Binding a surface made mostly of helices and studded with charges is a problem of compensation. Every polar group that a binder covers loses contact with water and needs a new partner, while the nonpolar patches in between call for side chains of matching shape. The target here, a tetracyclin repressor-like C-terminal domain-containing protein from Bacillus pseudomycoides, presented such a surface to a nanobody.

The target sequence was: MGVRYVEEIKKASNTFDKLKVFISVFTSLVHNDPFPRGCPIMNVTLEADDYHPLMAEQARIAMNQLLGIIEWIITKGIEQGELTSDTQAKQIAIIWISSLEGALALSRLYQDTTYLDTVSSRLLAELKKQITAN

The starting nanobody was: QVQLVESGGGLVQAGGSLRLSCAASGFTDNVIVYAWYRQAPGKEREWVAAIFELIGLIKYADSVKGRFTISRDNAKNTVYLQMNSLKPEDTAVYYCYVFDDERYWGQGTQVTVSA

Co-folded model of the target and the binder:
Amino acid sequence: MGVRYVEEIKKASNTFDKLKVFISVFTSLVHNDPFPRGCPIMNVTLEADDYHPLMAEQARIAMNQLLGIIEWIITKGIEQGELTSDTQAKQIAIIWISSLEGALALSRLYQDTTYLDTVSSRLLAELKKQITAN
Amino acid sequence: QVQLVESGGGLVQAGGSLRLSCAASGFTDNVIVYAWYRQAPGKEREWVAAIFELIGLIKYADSVKGRFTISRDNAKNTVYLQMNSLKPEDTAVYYCYVFDDERYWGQGTQVTVSA
Repeated sequence: MGVRYVEEIKKASNTFDKLKVFISVFTSLVHNDPFPRGCPIMNVTLEADDYHPLMAEQARIAMNQLLGIIEWIITKGIEQGELTSDTQAKQIAIIWISSLEGALALSRLYQDTTYLDTVSSRLLAELKKQITAN
Repeated sequence: QVQLVESGGGLVQAGGSLRLSCAASGFTDNVIVYAWYRQAPGKEREWVAAIFELIGLIKYADSVKGRFTISRDNAKNTVYLQMNSLKPEDTAVYYCYVFDDERYWGQGTQVTVSA
């Protein structure tokens, strides 16, 4: 996730729209390159079944950044009164990143954005139910 | 209601050009992706081109890169696909696709490229 995309996330005015920007980044990765390039972070994670501590540490750092972006978005939504104070930001981040990474892998494998779009739609619908202000 | 209506398909000789239009009504701002897909007889539907307006990005399938241009006119709520240097293998039904927080497909428009 580049610095440019973080700025686009910050520009969005509410939680729902910030998450749509985040999804746009993931969806764009489906169309990047047909095969050898899936999500770079997930590729390193899956290939670390041999002992490669430096690669594993880099993958952890990158995943923590993705998790942190979602946590930050949810925390801002709590601060702005869009989400209740008992909203579980870390739990939401885990569900979002796990689901989106899996859906990205499937979408690149089948060259079909349907997997990612389906998962993204469900994640947004579930979040929409948690928003207290319309 | 959300509606997607494609137009501009037809029969064209190899090397020719066509411009597809997709009138996209009923959408609010903050669409995640506008795209064109195509499906040739007996084949699976495949992605052709996409606009990710929220992040200012446009992408093309390798098979059409340099020949096709996707664009959108905000004022008319219309997505376009300009297709130049058409080849017989571009023959397919072309579908307009929009994803905001739900997925929407148009009815399709036939493009036929004769040798």

All structures were modeled and all outcomes computed, so every effect on binding is a prediction, not a measurement. Residues are numbered sequentially along each chain, without an antibody numbering scheme. Each mutant was built from and compared with the best design so far, called the template.

The first mutant changed R to Q at position 103, in CDR3, and was predicted to improve binding. The arginine had simply rested against target D117. Glutamine kept that contact and added hydrogen bonds to target T118 and the backbone of T114. Its shorter side chain, able to both donate and accept hydrogen bonds, probably suited these neighbors better. This mutant became the template.

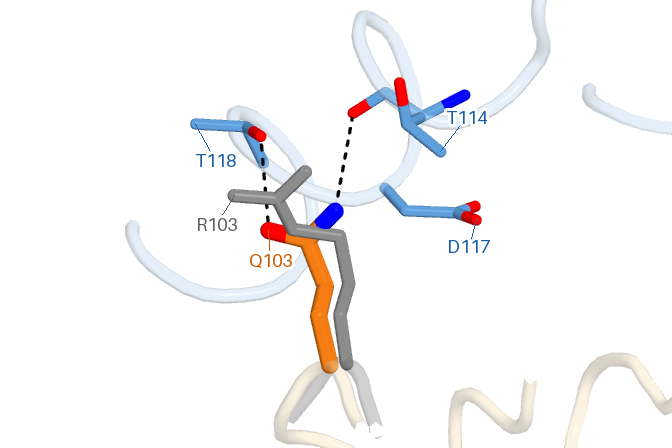
R to Q at position 103, with the old side chain gray, the new one orange, and target T114, D117 and T118 blue. Throughout, dashed lines are the polar contacts of just the one model drawn; the text goes by what most predictions agree on, which may be fewer bonds.

Changing L to E at position 57 in CDR2 together with D to H at position 100 in CDR3 was strongly disfavored by the calculation. The leucine had only grazed target Y5 and S28, whereas glutamate formed a salt bridge with target R4. Position 100 stayed at the fringe of target K20, and binder Y60 lost a backbone hydrogen bond to target N32. These contacts did not explain so large a setback.

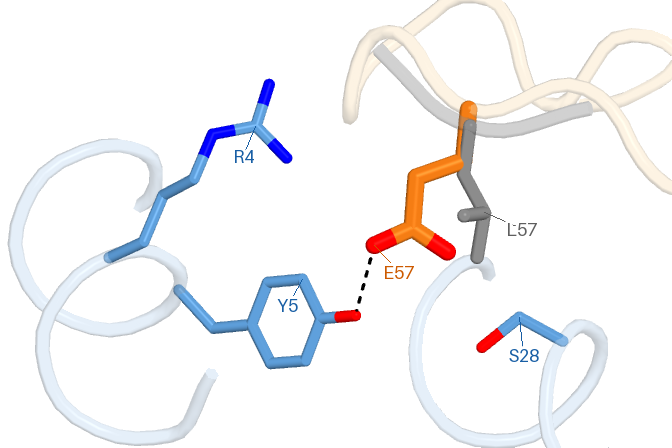
L to E at position 57, beside target R4, Y5 and S28.

With D to G at position 101, in CDR3, predicted binding was essentially unchanged. The salt bridge to target K128 disappeared, but the backbone hydrogen bond to target S121 survived, and the backbone of binder D100 gained one to target K20. An exposed salt bridge competes with water, so this one may have been worth little. The template kept its aspartate.

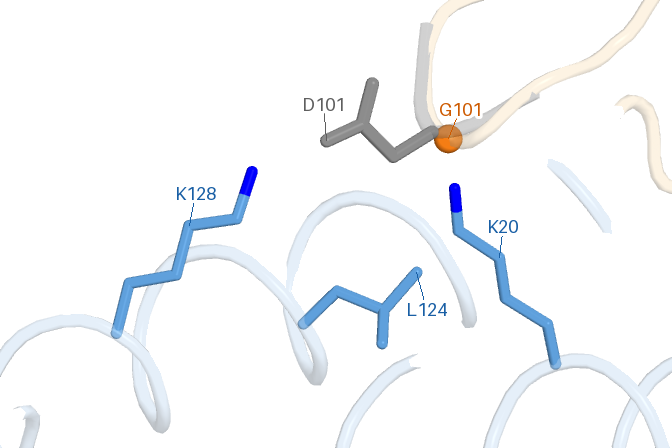
D to G at position 101, with target K20, L124 and K128.

A change of L to F at position 54, in CDR2, was predicted to destabilize the complex. Leucine had leaned on target K20, and the ring reached D17 and V21 as well. Elsewhere, however, binder Y60 lost its backbone hydrogen bond to target N32, and binder Y97 its packing against target D117. The extra bulk may have shifted the nanobody, trading distant contacts for local ones.

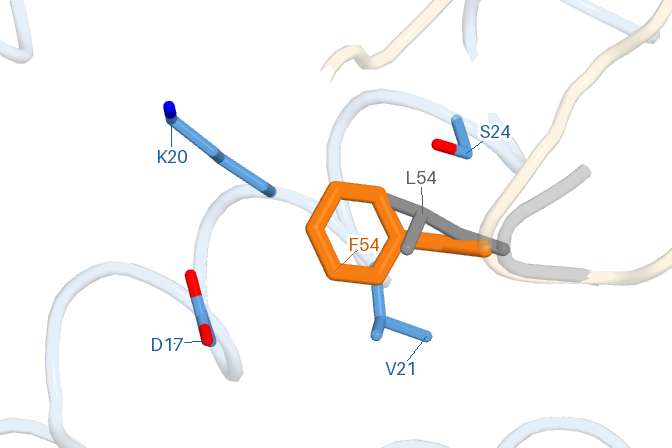
L to F at position 54, among target D17, K20, V21 and S24.

The next mutant, F to K at position 99 in CDR3, was predicted to impair binding severely. Phenylalanine had lain across target D117, S120 and S121. The lysine mutant could not be placed reliably on the target, so its contacts were unknown. A positive charge near an aspartate might look attractive, but a flexible chain apparently could not replace the broad, flat ring.

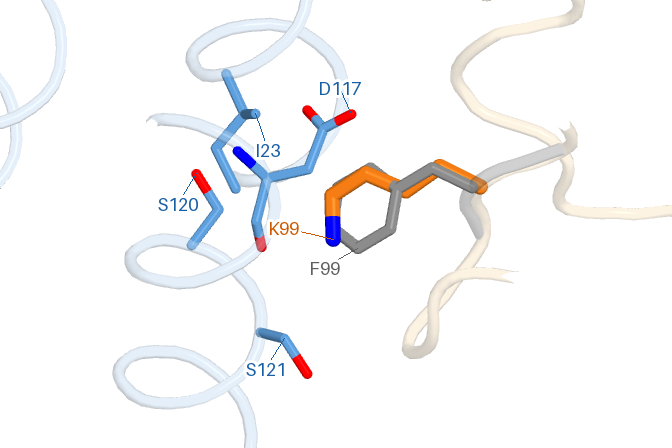
F to K at position 99, overlaid on the template's pose with target I23, D117, S120 and S121.

Two changes in CDR2, F to L at position 52 and G to R at position 56, were together favored by the calculation. Leucine preserved the packing against target T27 and S28. Arginine formed a salt bridge with target E8 that glycine could not offer, although it also came near the like charge of target R4. Binder D100 gained a backbone hydrogen bond to target K20, while binder Y60 lost its own to target N32. The new ion pair was a plausible contributor, but neither change was tested alone. Both entered the template.

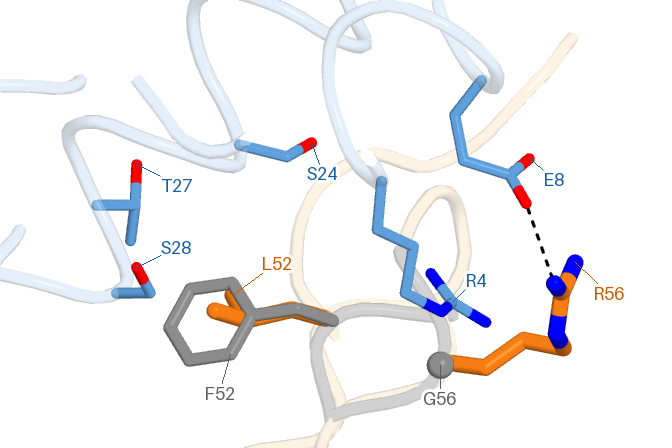
F to L at position 52 and G to R at position 56, with target R4, E8, S24, T27 and S28.

Pairing F to T at position 99 with D to E at position 100 was predicted to destabilize the complex greatly. Threonine still touched target D117 but no longer covered S120 and S121. Position 100 lost its backbone hydrogen bond to target K20, and binder I32 slipped off target S24. Loss of the ring was a likely cause, given the earlier lysine result, though the glutamate may have shared the blame.

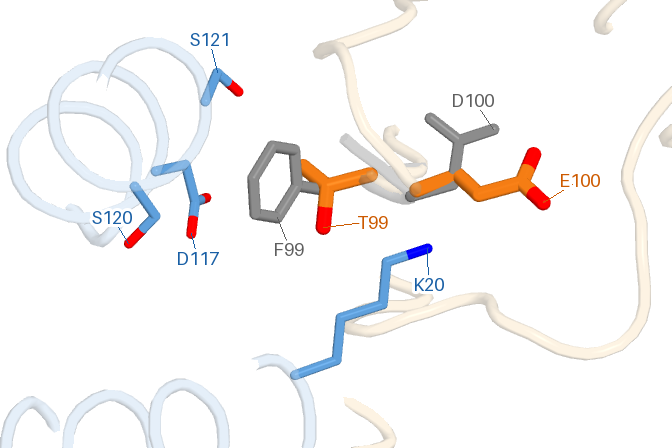
F to T at position 99 and D to E at position 100, near target K20, D117, S120 and S121.

A mutant combining N to I at position 30, in CDR1, with L to E at position 57 was predicted to stabilize the complex. Isoleucine gave up asparagine's hydrogen bond to target D17, packed against D17 and K20 instead, and kept the backbone bond to K20. Even charged residues have carbon stems on which a nonpolar group can rest. Glutamate replaced leucine's glancing contacts with a salt bridge to target R4, plus packing and a hydrogen bond with target Y5. Binder K59 also settled against target S28.

Both changes were carried forward. The same glutamate had fared badly alongside H100, which cast suspicion on the histidine, although the template had also changed in between.

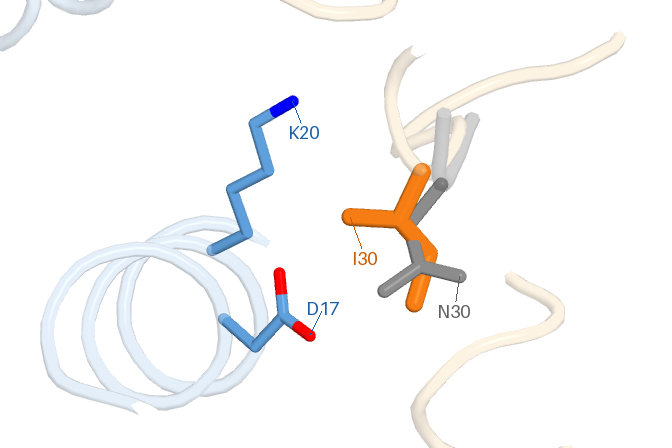
N to I at position 30, beside target D17 and K20.

Changing D to E at position 101 made no appreciable difference to the prediction and was not kept. The longer acid retained contacts with target S121, L124 and K128 and added packing and a salt bridge with K20. Meanwhile, binder D100 lost its backbone hydrogen bond to that lysine, so gain and loss may have canceled.

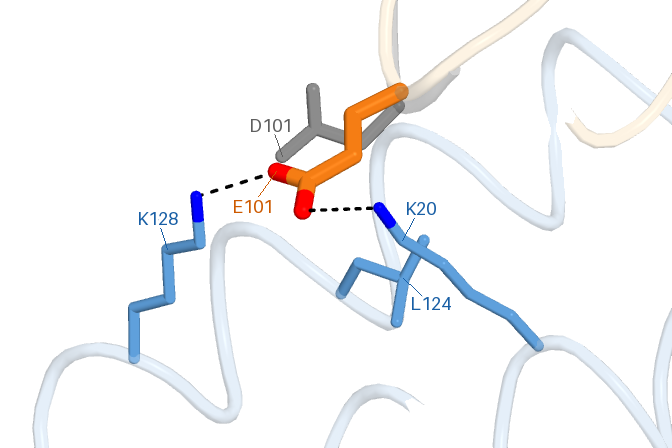
D to E at position 101, with target K20, L124 and K128.

For Y to I at position 97, in CDR3, the calculation predicted greatly impaired binding. Tyrosine had packed against target T114 and D117 and hydrogen-bonded to D117. With isoleucine, no dependable bound arrangement emerged, perhaps because the branched side chain had neither the ring's reach nor a hydroxyl.

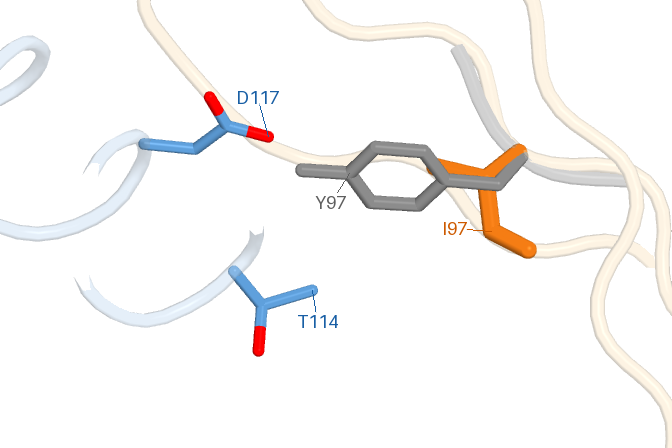
Y to I at position 97, overlaid on the template's pose with target T114 and D117.

Combining V to T at position 33, in CDR1, with D to E at position 101 was neither favored nor disfavored by the calculation. Position 33 only skimmed target T27 either way, and E101 again paired with target K20 and K128. Binder Q103 gained contacts with target T114, while binder I30 and D100 lost backbone hydrogen bonds to target K20. The exchange seemed about even, and the template stood.

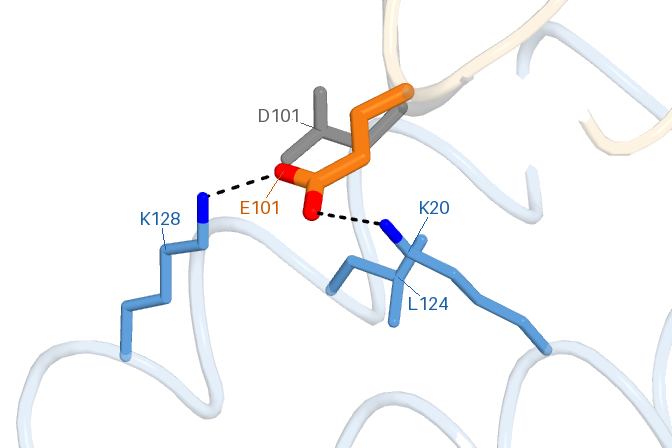
D to E at position 101 in the double mutant, near target K20, L124 and K128.

The change of Y to F at position 97 was predicted to destabilize the complex severely. The ring still lay against target T114 and D117, and binder Q103 even gained contacts with T114, but the hydrogen bond to D117 was gone. Because only the hydroxyl had been removed, this suggested that a ring covering that carboxylate needed to give it a polar partner.

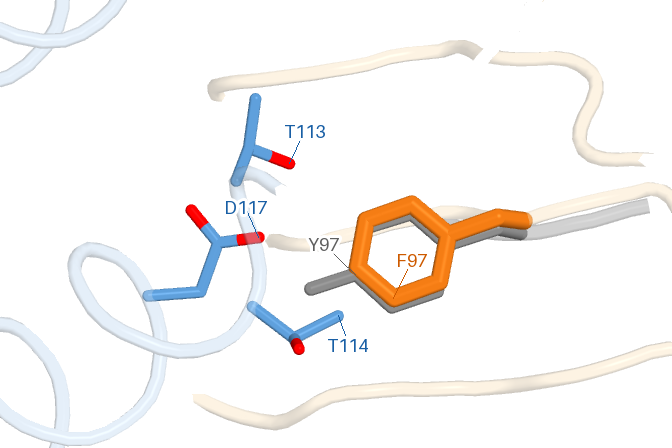
Y to F at position 97, beside target T113, T114 and D117.

When D to S at position 29, in CDR1, accompanied D to E at position 101, predicted binding stayed about level. Position 29 remained marginal to target K20, and E101 once more reached target K20 and K128. Binder I30 lost its packing with target D17, and binder R56 its salt bridge to target E8, possibly offsetting any gain. Neither change was adopted.

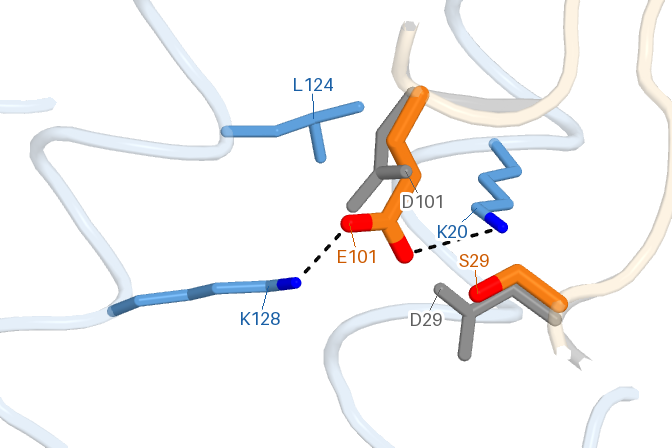
D to E at position 101 and D to S at position 29, with target K20, L124 and K128.

The mutant with R to D at position 56 and F to I at position 99 was heavily disfavored by the calculation. Its placement was too uncertain to show new contacts. Aspartate could have repelled target E8, arginine's former partner, and isoleucine lacked the ring that had covered target D117, S120 and S121. Either change might have been responsible.

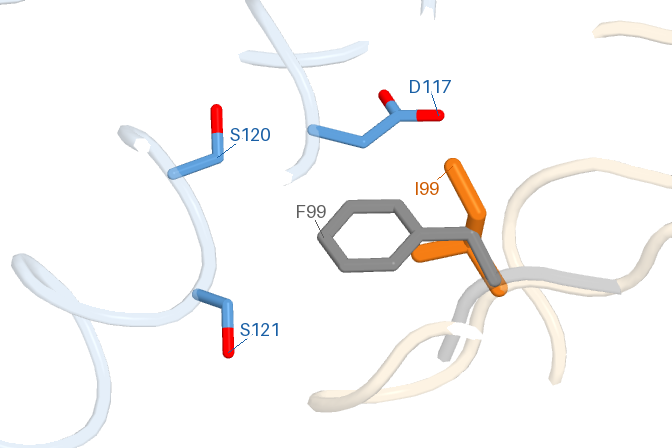
F to I at position 99, overlaid on the template's pose with target D117, S120 and S121.

Introducing I to A at position 32 in CDR1 and A to P at position 50 in CDR2 was predicted to impair binding sharply. This mutant also lacked a trustworthy model of the complex. Alanine was probably too small to reproduce isoleucine's packing against target K20, I23 and S24. Position 50 had made no consistent target contact, but proline could have distorted the backbone there, so the effects could not be separated.

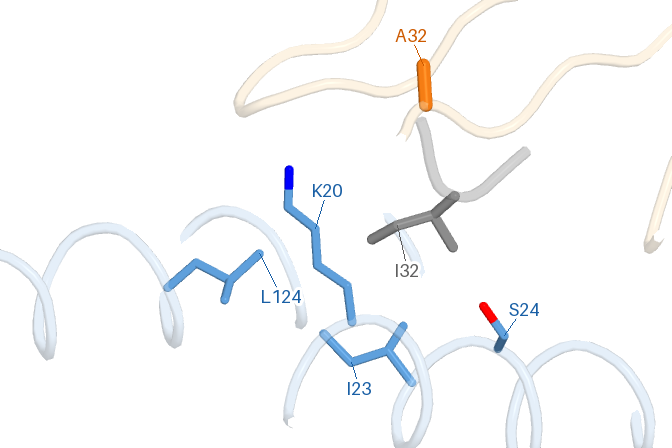
I to A at position 32, overlaid on the template's pose with target K20, I23, S24 and L124.

Together, I to Q at position 30 and L to G at position 54 were predicted to destabilize the complex. Glutamine held on to target K20 but lost D17, and glycine gave up leucine's packing against target K20 and V21. Binder I32 left target S24, and binder D100 lost its backbone bond to target K20. A new salt bridge from binder D101 to that lysine apparently could not make up for the thinner packing.

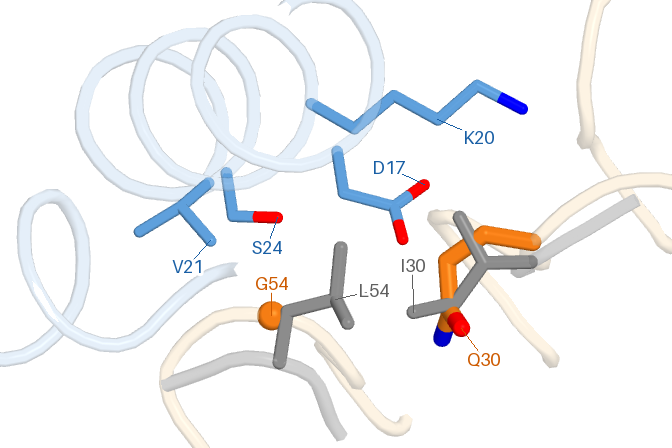
L to G at position 54 and I to Q at position 30, among target D17, K20, V21 and S24.

The combination of L to V at position 52 and L to F at position 54 was disfavored by the calculation. Valine touched target S24 and T27 where leucine had touched T27 and S28. Phenylalanine met the same target residues as its predecessor, K20 and V21, while binder D100 lost its backbone bond to K20. The contacts offered no clear cause, though F54 had also been disfavored alone.

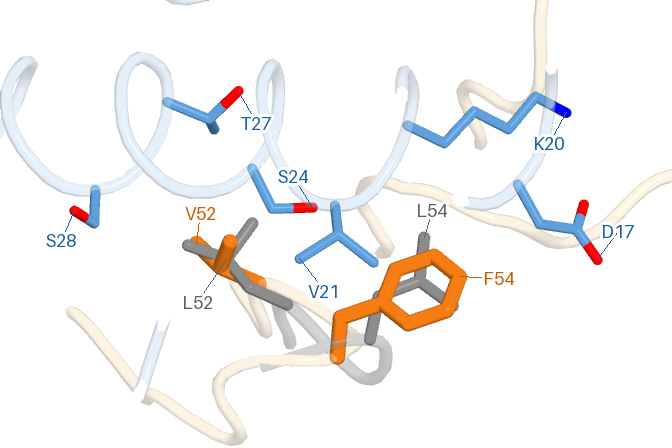
L to F at position 54 and L to V at position 52, with target K20, V21, S24, T27 and S28.

The best design overall was the eighth mutant, carrying I30, L52, R56, E57 and Q103. It had a confidently modeled interface and was predicted to bind far better than the starting nanobody.

Its sequence was: QVQLVESGGGLVQAGGSLRLSCAASGFTDIVIVYAWYRQAPGKEREWVAAILELIREIKYADSVKGRFTISRDNAKNTVYLQMNSLKPEDTAVYYCYVFDDEQYWGQGTQVTVSA

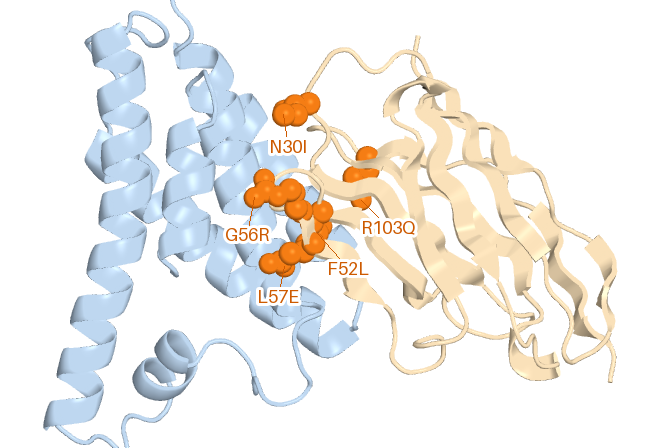
The final complex, with the target pale blue, the binder pale orange, and side chains that differ from the start as orange spheres.

Against this target, the predictions favored two aromatic anchors in the binder's CDR3: Y97, with its hydroxyl bonded to target D117, and F99, spread over target D117, S120 and S121. Beside them, glutamine was preferred to arginine at position 103. Along the target helix from D17 to S28, they favored medium-sized aliphatic side chains at binder positions 30, 32, 52 and 54. They also favored complementary charges, with binder R56 facing target E8 and binder E57 facing target R4, although the evidence for these aliphatic and charged positions came mostly from paired changes. Positions 29, 33 and 101 tolerated the changes tried, and an extra salt bridge from 101 brought no predicted gain. The predictions argued against removing the hydroxyl at 97 or the ring at 99, placing phenylalanine at 54, and, less certainly, shrinking 32 or 54 or introducing proline at 50 or histidine at 100.